# Tuning a nanobody against a DksA/TraR zinc finger protein

The target is a DksA/TraR C4-type zinc finger domain-containing protein from Verrucomicrobiota, possibly a single domain of it. The site considered here is mostly helical, with a short stretch of loop.

Target sequence: MDASQIKALKEKVQAMLKELEAELHASAGDEAVVTLDTSIGRLSRMDAMQQQQMALELKRRKEQYRLRLENALKRIDQGTYGRCGRCKGLITAERLEIQPDAVLCVRCAAPKYR

Starting nanobody (VHH): EVQLVESGGGLVKPGGSLRLSCAASGFTFSLYTMAWFRQAPGKEREFVSAIYRSGSTEYADSVKGRFTISRDNAKNSLYLQMNSLRAEDTAVYYCAAQFGSGDLNDMDYWGQGTLVTVSS

Folding the sequences together gives this model.
């Protein structure tokens, strides 16, 4: 990858991180507190607790993706971005444009067992 | 507030075409897998198609070759082009969104649905 491609991907990852962090902040905890205490019947209370668990799991998945994007920025700064973590070969620019958090090339990301 | 608003449903004759749209707001659209599901009267909701954040697509066998899913991240919009429509495609069609898990049975957000009726 050339320097202009890396710069463009860095800016893309920074923008994605900014948006993801804003989304995490806006959704932090607000739904869980309100739905448990008030005008909810017994069946509605079970639905609210299930929705709380779904919201917590969604938050966990977003936090994991945030960590992957942060790792991509570190790899850019270290000069290792675009190197497969397994075979040390190149991850294509096309793959990184679609999945900027990728740490394995397509070959190494594929399932081994058949 | 997350909103998924479907449009483009209607009445169409067998063999006809429709294009469904879903306008999304309240979340970062480009980070989500987007999907279409449908529910026919008296049946369980079933998977129709998905488009991942990578751009990769998936289709139920019953619609493969006839339906095309697409997304426009700049417009926060999901589309379903439905060709060669059949009576069994009659259903309420739902837009759905999922953040990154890959399990299409576990969608995070749902739209209200748009009715598609295929009838002579």
């Amino acid at each position: 990858m050339d320097a202009s491609q890396i710069k463009a991907l860095k800016e893309k990852v920074q923008a994605m991180l900014k948006e993801l962090e804003a989304e995490l902040h806006a959704s932090a905890g607000d739904e869980a507190v309100v739905t448990l205490d008030t005008s909810i019947g017994r069946l509605s209370r079970m639905d609210a607790m299930q929705q709380q668990q779904m919201a917590l799991e969604l938050k966990r998945r977003k936090e994991q993706y945030r960590l992957r994007l942060e790792n991509a920025l570190k790899r850019i700064d270290q000069g290792t971005y675009g190197r497969c973590g397994r075979c040390k070969g190149l991850i294509t620019a096309e793959r990184l444009e679609i999945q900027p958090d990728a740490v394995l090339c397509v070959r190494c990301a594929a399932p081994k067992y058949r | 507030e997350v909103q998924l608003v479907e449009s483009g449903g209607g009445l169409v004759k067998p063999g006809g075409s429709l294009r469904l749209s879903c306008a999304a707001s309240g979340f970062t659209f480009s980070l989500y897998t987007m999907a279409w599901f449908r529910q026919a009267p008296g049946k369980e909701r079933e998977f129709v198609s998905a488009i991942y954040r990578s751009g990769s697509t998936e289709y139920a066998d019953s619609v493969k070759g006839r339906f095309t899913i697409s997304r426009d991240n700049a417009k926060n919009s999901l589309y379903l082009q439905m060709n060669s429509l059949r009576a069994e495609d009659t259903a309420v069609y739902y837009c759905a969104a999922q953040f990154g898990s890959g399990d299409l049975n576990d969608m995070d957000y749902w739209g209200q649905g748009t009715l598609v009726t295929v009838s002579s």

Nothing here has been assayed: the structures and all effects on binding are a model's predictions. Numbering runs sequentially along each chain and follows no antibody scheme. All replacements are in the binder's recognition loops (CDRs), and each variant is built on and compared with the current lead, initially the starting design.

## 1. p.Ser54Glu + p.Met107Phe + p.Tyr109Leu

Ser54 lies in CDR2, Met107 and Tyr109 in CDR3. The starting design cannot be placed reliably on the target, so their contacts are unknown. In the model, do these replacements tighten or loosen the complex?

Result: They loosen the modelled complex. Placement stays uncertain, and the added charge cannot be judged apart from the CDR3 changes.

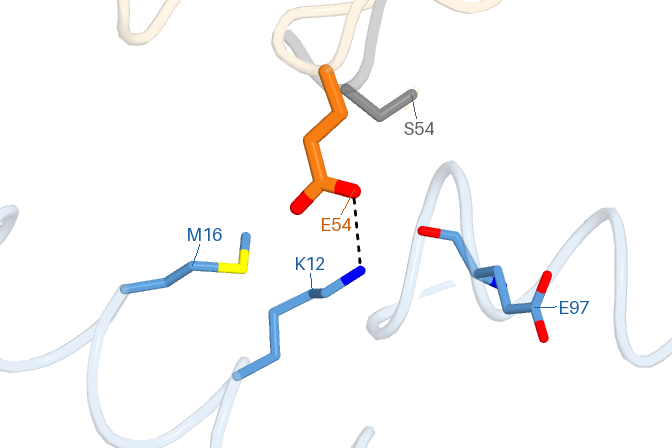
Binder p.Ser54Glu (old side chain gray, overlaid on the new pose; new one orange) with target Lys12, Met16 and Glu97 (blue). Here and below, any dashes link polar atoms that lie close in one sampled model; the text follows the consensus of the predictions, so the two can differ.

## 2. p.Leu31Phe + p.Ser54Leu + p.Gln98Ala

CDR1 gains an aromatic ring, while CDR2 and CDR3 each lose a polar side chain. Would this make the binder worse or better at binding?

Result: Worse, by prediction. No dependable pose shows which replacement is responsible.

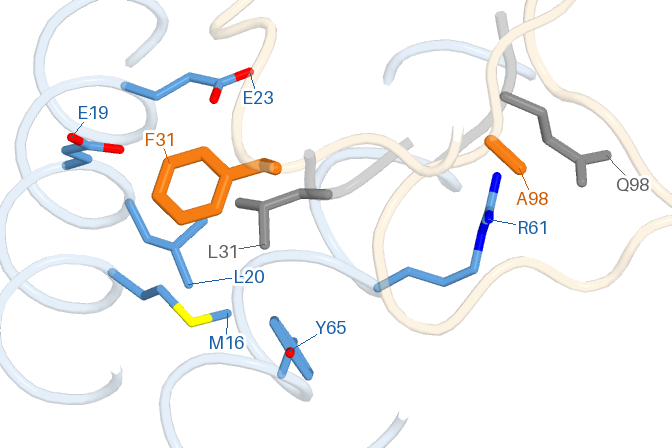
Binder p.Leu31Phe + p.Gln98Ala with target Met16, Glu19, Leu20 and Tyr65.

## 3. p.Phe27Lys + p.Thr28Asn + p.Asp108Val

CDR1 becomes more polar and CDR3 loses an acid. How would you characterise the impact on the bound state?

Result: The computed bound state is destabilised, with no trustworthy contacts to explain why.

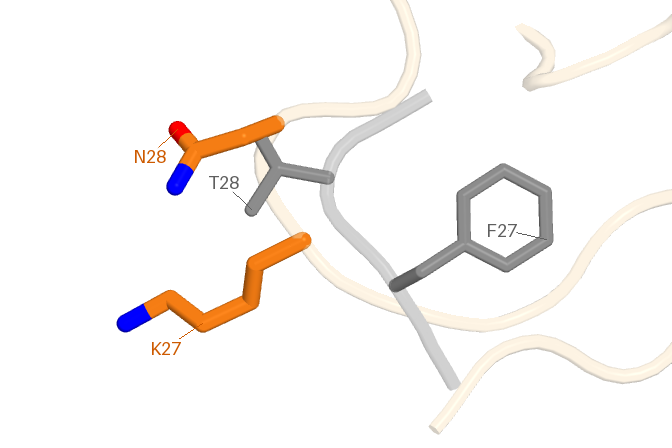
Binder p.Phe27Lys + p.Thr28Asn, old binder overlaid on the new pose, with no target residue near enough to draw.

## 4. p.Leu31Asn

A hydrophobic CDR1 side chain becomes an amide of similar size. Does the modelled complex tighten or loosen?

Result: It is predicted to loosen. Hydrophobicity may matter here, though neither design has a reliable pose.

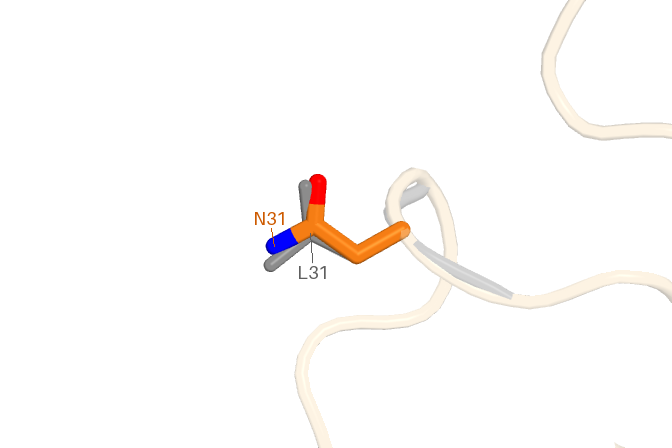
Binder p.Leu31Asn, old binder overlaid on the new pose, with no target residue in drawing range.

## 5. p.Phe27Glu + p.Thr28Val + p.Tyr32Leu

CDR1 loses its aromatic rings and gains an acid. Would you expect worse binding or better?

Result: Predicted binding is worse. The geometry remains unresolved, and so does the cause.

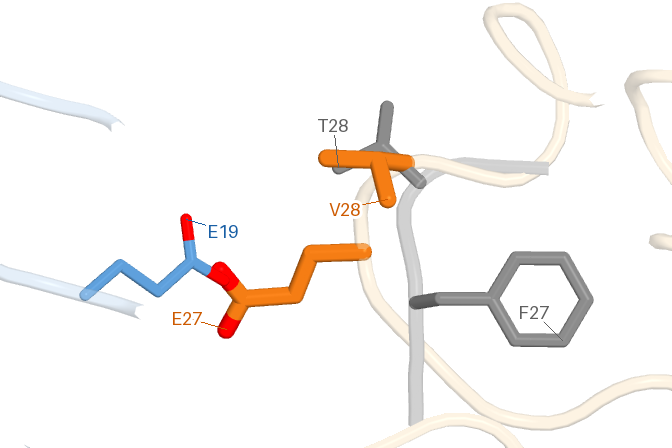
Binder p.Phe27Glu + p.Thr28Val, old binder overlaid on the new pose, with target Glu19.

## 6. p.Thr28Arg

A small CDR1 residue with no established partner becomes long and positive. What is the impact on the bound state?

Result: Its predicted stability is about the same, so the starting design remains the current lead. A pose does emerge, with Arg28 lying against target Glu23 and forming a backbone hydrogen bond with it. No salt bridge appears, which may be why the charge adds little.

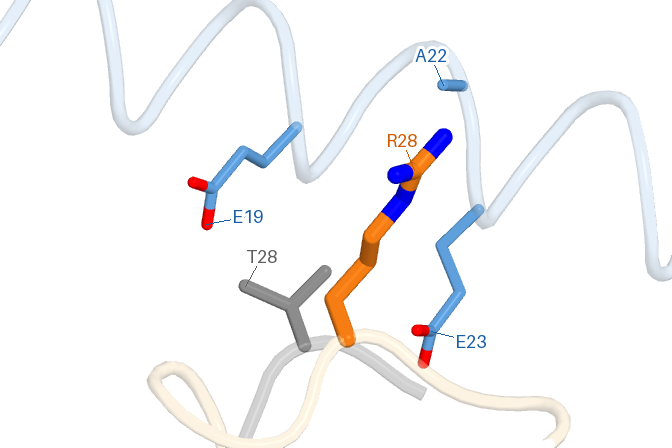
Binder p.Thr28Arg with target Glu19, Ala22 and Glu23.

## 7. p.Phe27Thr + p.Phe99Trp + p.Asp108Arg

CDR1 loses a ring, while CDR3 takes a larger ring and a charge reversal. Does the computed complex tighten or loosen?

Result: The computed complex loosens. Without a credible pose before or after, bulk and charge cannot be disentangled.

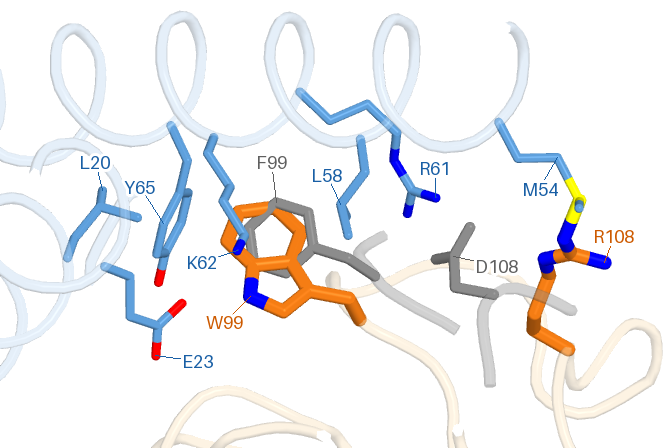
Binder p.Phe99Trp + p.Asp108Arg with target Leu20, Leu58, Arg61, Lys62 and Tyr65.

## 8. p.Phe99Glu

An acid replaces this CDR3 ring. Hypothetically, is binding worse or better?

Result: Worse, the model predicts, with no settled placement. Either the lost nonpolar surface or the new charge could be costly.

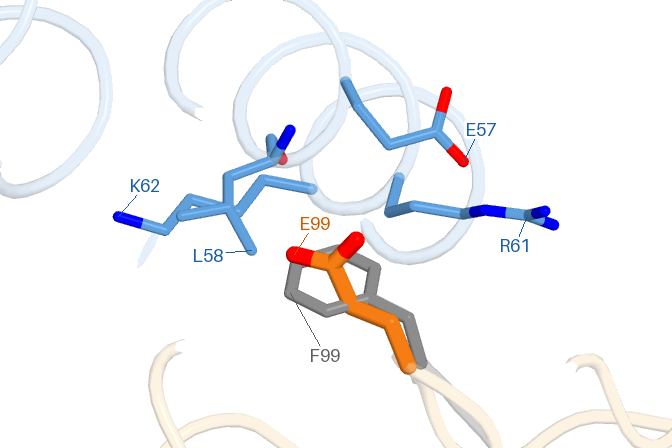
Binder p.Phe99Glu, old binder overlaid on the new pose, with target Glu57, Leu58, Arg61 and Lys62.

## 9. p.Phe99Gln

The same ring becomes a neutral amide. How does the bound state respond?

Result: It is destabilised in the model, again without a reliable pose. Since acid and amide both fare poorly, losing the ring is a likelier cause than charge alone.

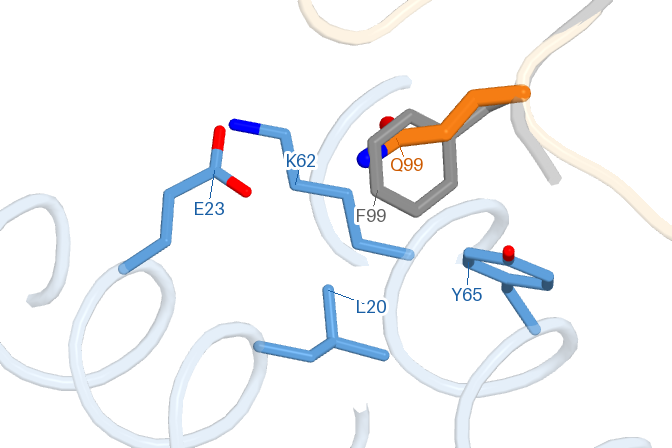
Binder p.Phe99Gln, old binder overlaid on the new pose, with target Leu20, Glu23, Lys62 and Tyr65.

## 10. p.Arg53Pro + p.Ser54Leu + p.Phe99Leu

Neighbouring polar CDR2 residues become nonpolar and the CDR3 ring becomes aliphatic, all at positions without known contacts in the current lead. Does the modelled complex tighten or loosen?

Result: It is predicted to tighten greatly, and this variant becomes the current lead. Pro53 grazes target Met16, Leu54 nestles against target Lys12, Met16 and Pro100, and Leu99 rests on target Arg61, Lys62 and Tyr65. Leu54 plausibly covers a nonpolar patch while proline restrains the loop, but this variant cannot assign credit to any single replacement.

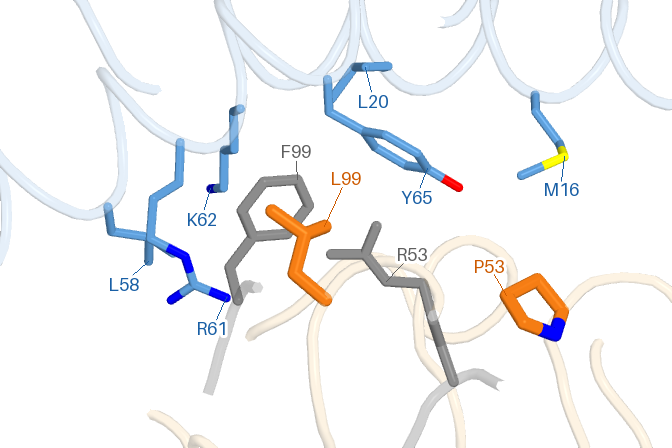
Binder p.Arg53Pro + p.Phe99Leu with target Met16, Arg61, Lys62 and Tyr65.

## 11. p.Ser30Thr + p.Pro53Arg + p.Gly100Leu

Ser30 in CDR1 hydrogen-bonds to target Glu19, Pro53 brushes target Met16, and Gly100 in CDR3 just reaches target Tyr65. Would these replacements make binding worse or better?

Result: Far worse in the prediction, and the defined pose is lost. Restoring Arg53 may undo a useful loop shape, or the added bulk at 30 or 100 may not fit.

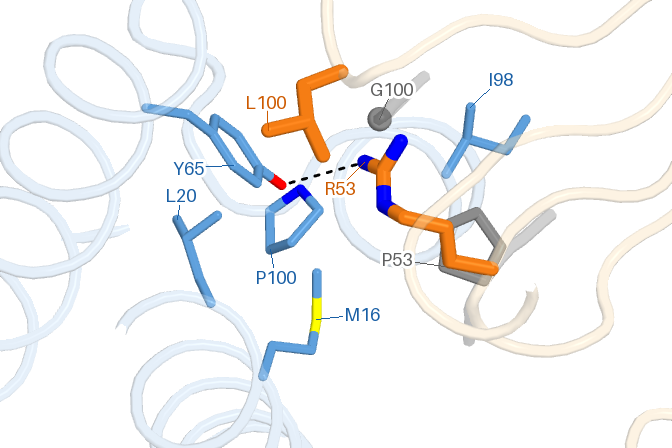
Binder p.Pro53Arg + p.Gly100Leu with target Met16, Leu20, Tyr65, Ile98 and Pro100.

## 12. p.Tyr109Phe

Tyr109 in CDR3 makes glancing contact with target Leu58. How would you characterise the impact of removing its hydroxyl?

Result: The predicted bound state is stabilised, and Phe109 joins the current lead. Its contact with target Leu58 stays marginal, while binder Leu54 now also meets target Glu97. A less polar ring may suit a leucine neighbour, but the local contacts do not explain the gain.

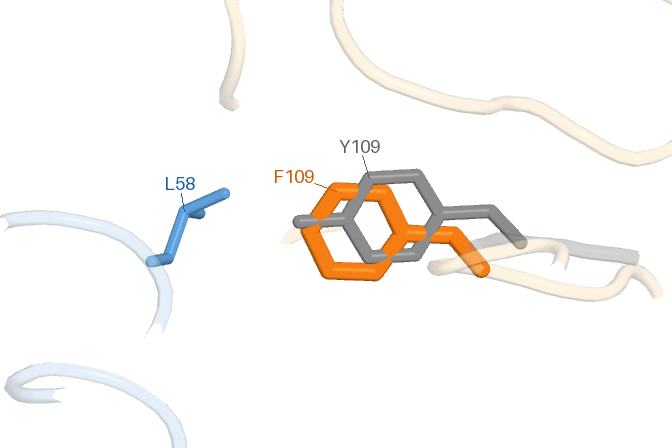
Binder p.Tyr109Phe with target Leu58.

## 13. p.Leu54Tyr

Leu54 in CDR2 sits against target Lys12, Met16, Glu97 and Pro100. In the model, does tyrosine tighten or loosen the complex?

Result: The modelled complex loosens greatly, so Leu54 stays. Tyr54 contacts target Lys12, Val13, Met16 and Pro100, hydrogen-bonds to target Tyr65 and makes a backbone hydrogen bond with Lys12. Binder Pro53 settles onto Met16, but the contact with target Glu97 is gone.

These contacts do not account for so large a drop. Perhaps the bigger ring strains the fit, or its hydroxyl gives up water at a cost the new bonds cannot repay.

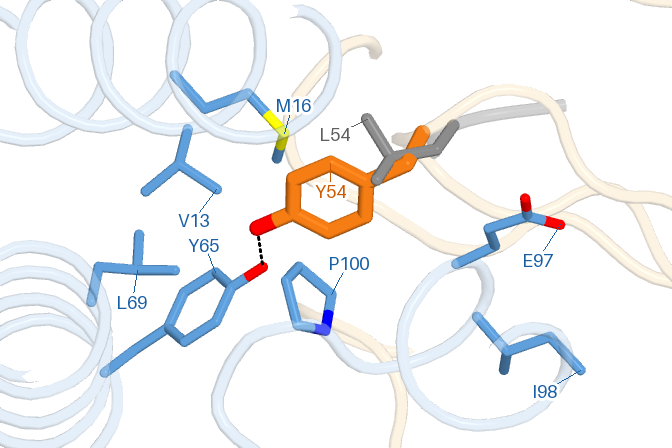
Binder p.Leu54Tyr with target Val13, Met16, Tyr65, Glu97 and Pro100.

## 14. p.Leu99Phe

Leu99 in CDR3 lies against target Arg61, Lys62 and Tyr65. Would returning to phenylalanine make binding worse or better?

Result: Better, by prediction, and this becomes the current lead. Phe99 keeps target Lys62 and Tyr65, reaches target Leu20 and Leu58, and forms a backbone hydrogen bond with target Arg61. Elsewhere, binder Ser101 trades packing against target Gln99 for a backbone hydrogen bond, and binder Thr28 loses its backbone hydrogen bond with target Glu23.

The ring probably spans this nonpolar surface more fully than leucine, consistent with the poor showing of glutamate and glutamine. By inference, the gain in variant 10 comes from one or both CDR2 replacements.

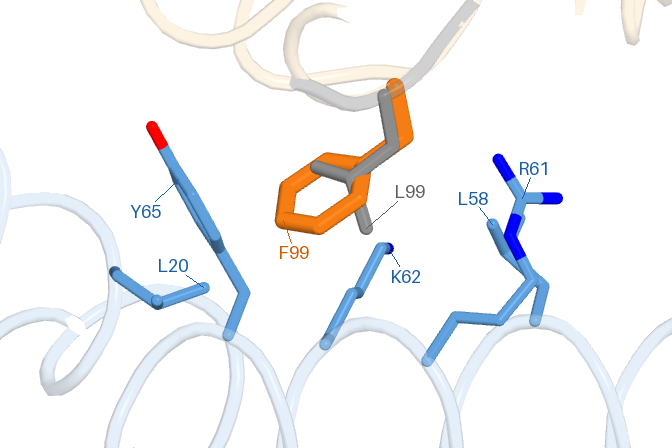
Binder p.Leu99Phe with target Leu20, Leu58, Arg61, Lys62 and Tyr65.

## 15. p.Leu31Tyr

Leu31 in CDR1 fits against target Met16, Glu19 and Leu20, on one face of a helix. What does tyrosine do to the bound state?

Result: The computed bound state is strongly destabilised, and the binder can no longer be placed reliably. The ring's bulk or its hydroxyl could be at fault. Leu31 stays.

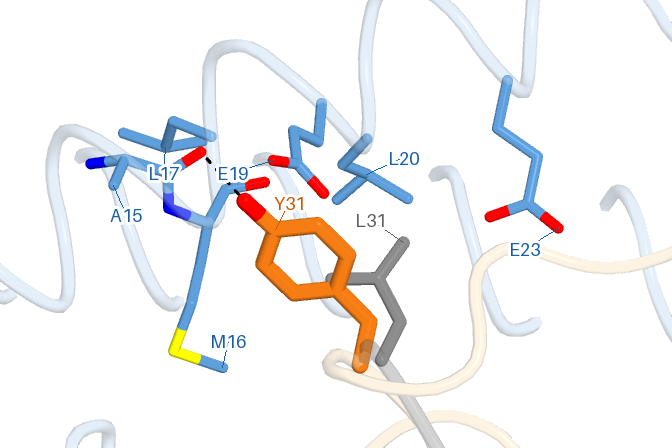
Binder p.Leu31Tyr with target Met16, Glu19, Leu20 and Glu23.

## 16. p.Leu31Phe

The same leucine, against the same helix face, becomes a ring without a hydroxyl. Does the modelled complex tighten or loosen?

Result: It is predicted to loosen sharply, again with no dependable pose, so the hydroxyl alone cannot explain variant 15. Taken with p.Leu31Asn, this suggests that the position needs both leucine's hydrophobicity and its compact, branched shape.

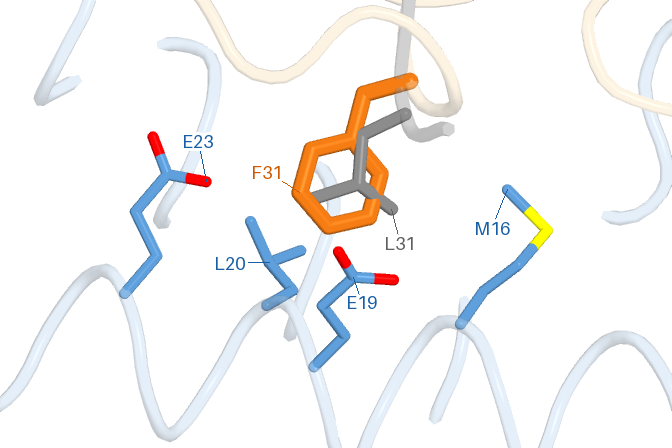
Binder p.Leu31Phe with target Met16, Glu19, Leu20 and Glu23.

## The final design

The best design overall is variant 14, predicted to bind far better than the start and with a confidently modelled interface. With Phe99 restored, it carries p.Arg53Pro + p.Ser54Leu + p.Tyr109Phe.

Final sequence: EVQLVESGGGLVKPGGSLRLSCAASGFTFSLYTMAWFRQAPGKEREFVSAIYPLGSTEYADSVKGRFTISRDNAKNSLYLQMNSLRAEDTAVYYCAAQFGSGDLNDMDFWGQGTLVTVSS

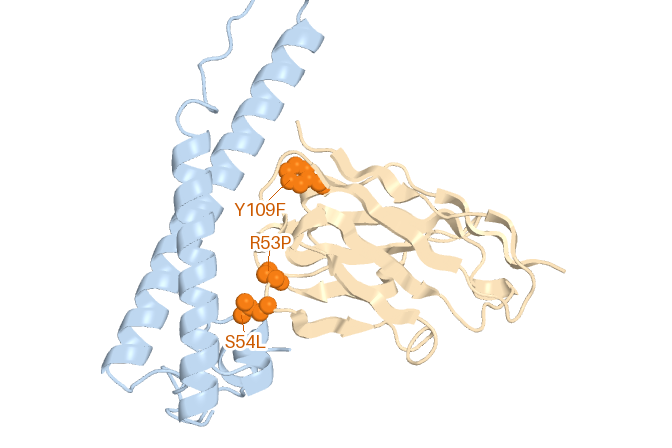
The whole final complex, with the target pale blue, the binder pale orange and side chains that differ from the start as orange spheres.

## What this target wants

The predictions favor nonpolar side chains of well-matched shape. Binder position 31 suits leucine, against target Met16, Glu19 and Leu20. Position 54 also suits leucine, against target Lys12, Met16, Glu97 and Pro100, though its benefit is seen only alongside binder Pro53. Position 99 prefers phenylalanine, spanning target Leu20, Leu58, Lys62 and Tyr65. Position 109 prefers phenylalanine to tyrosine, and in the final model it rests on target Leu58.

Other binder residues complete the interface, although their individual worth is not established. Thr28 and Ser30 hydrogen-bond to target Glu23 and Glu19 respectively, and Asp108 forms a salt bridge with target Arg61. Tyr52, Ser56 and Ser101 gather around target Ile98, with Ser101 also hydrogen-bonding to its backbone.

The predictions argue against asparagine, phenylalanine or tyrosine at binder position 31, tyrosine at 54, and glutamate or glutamine at 99, where even leucine falls short. They favor a close fit at each patch over added bulk or extra hydrogen bonds for their own sake.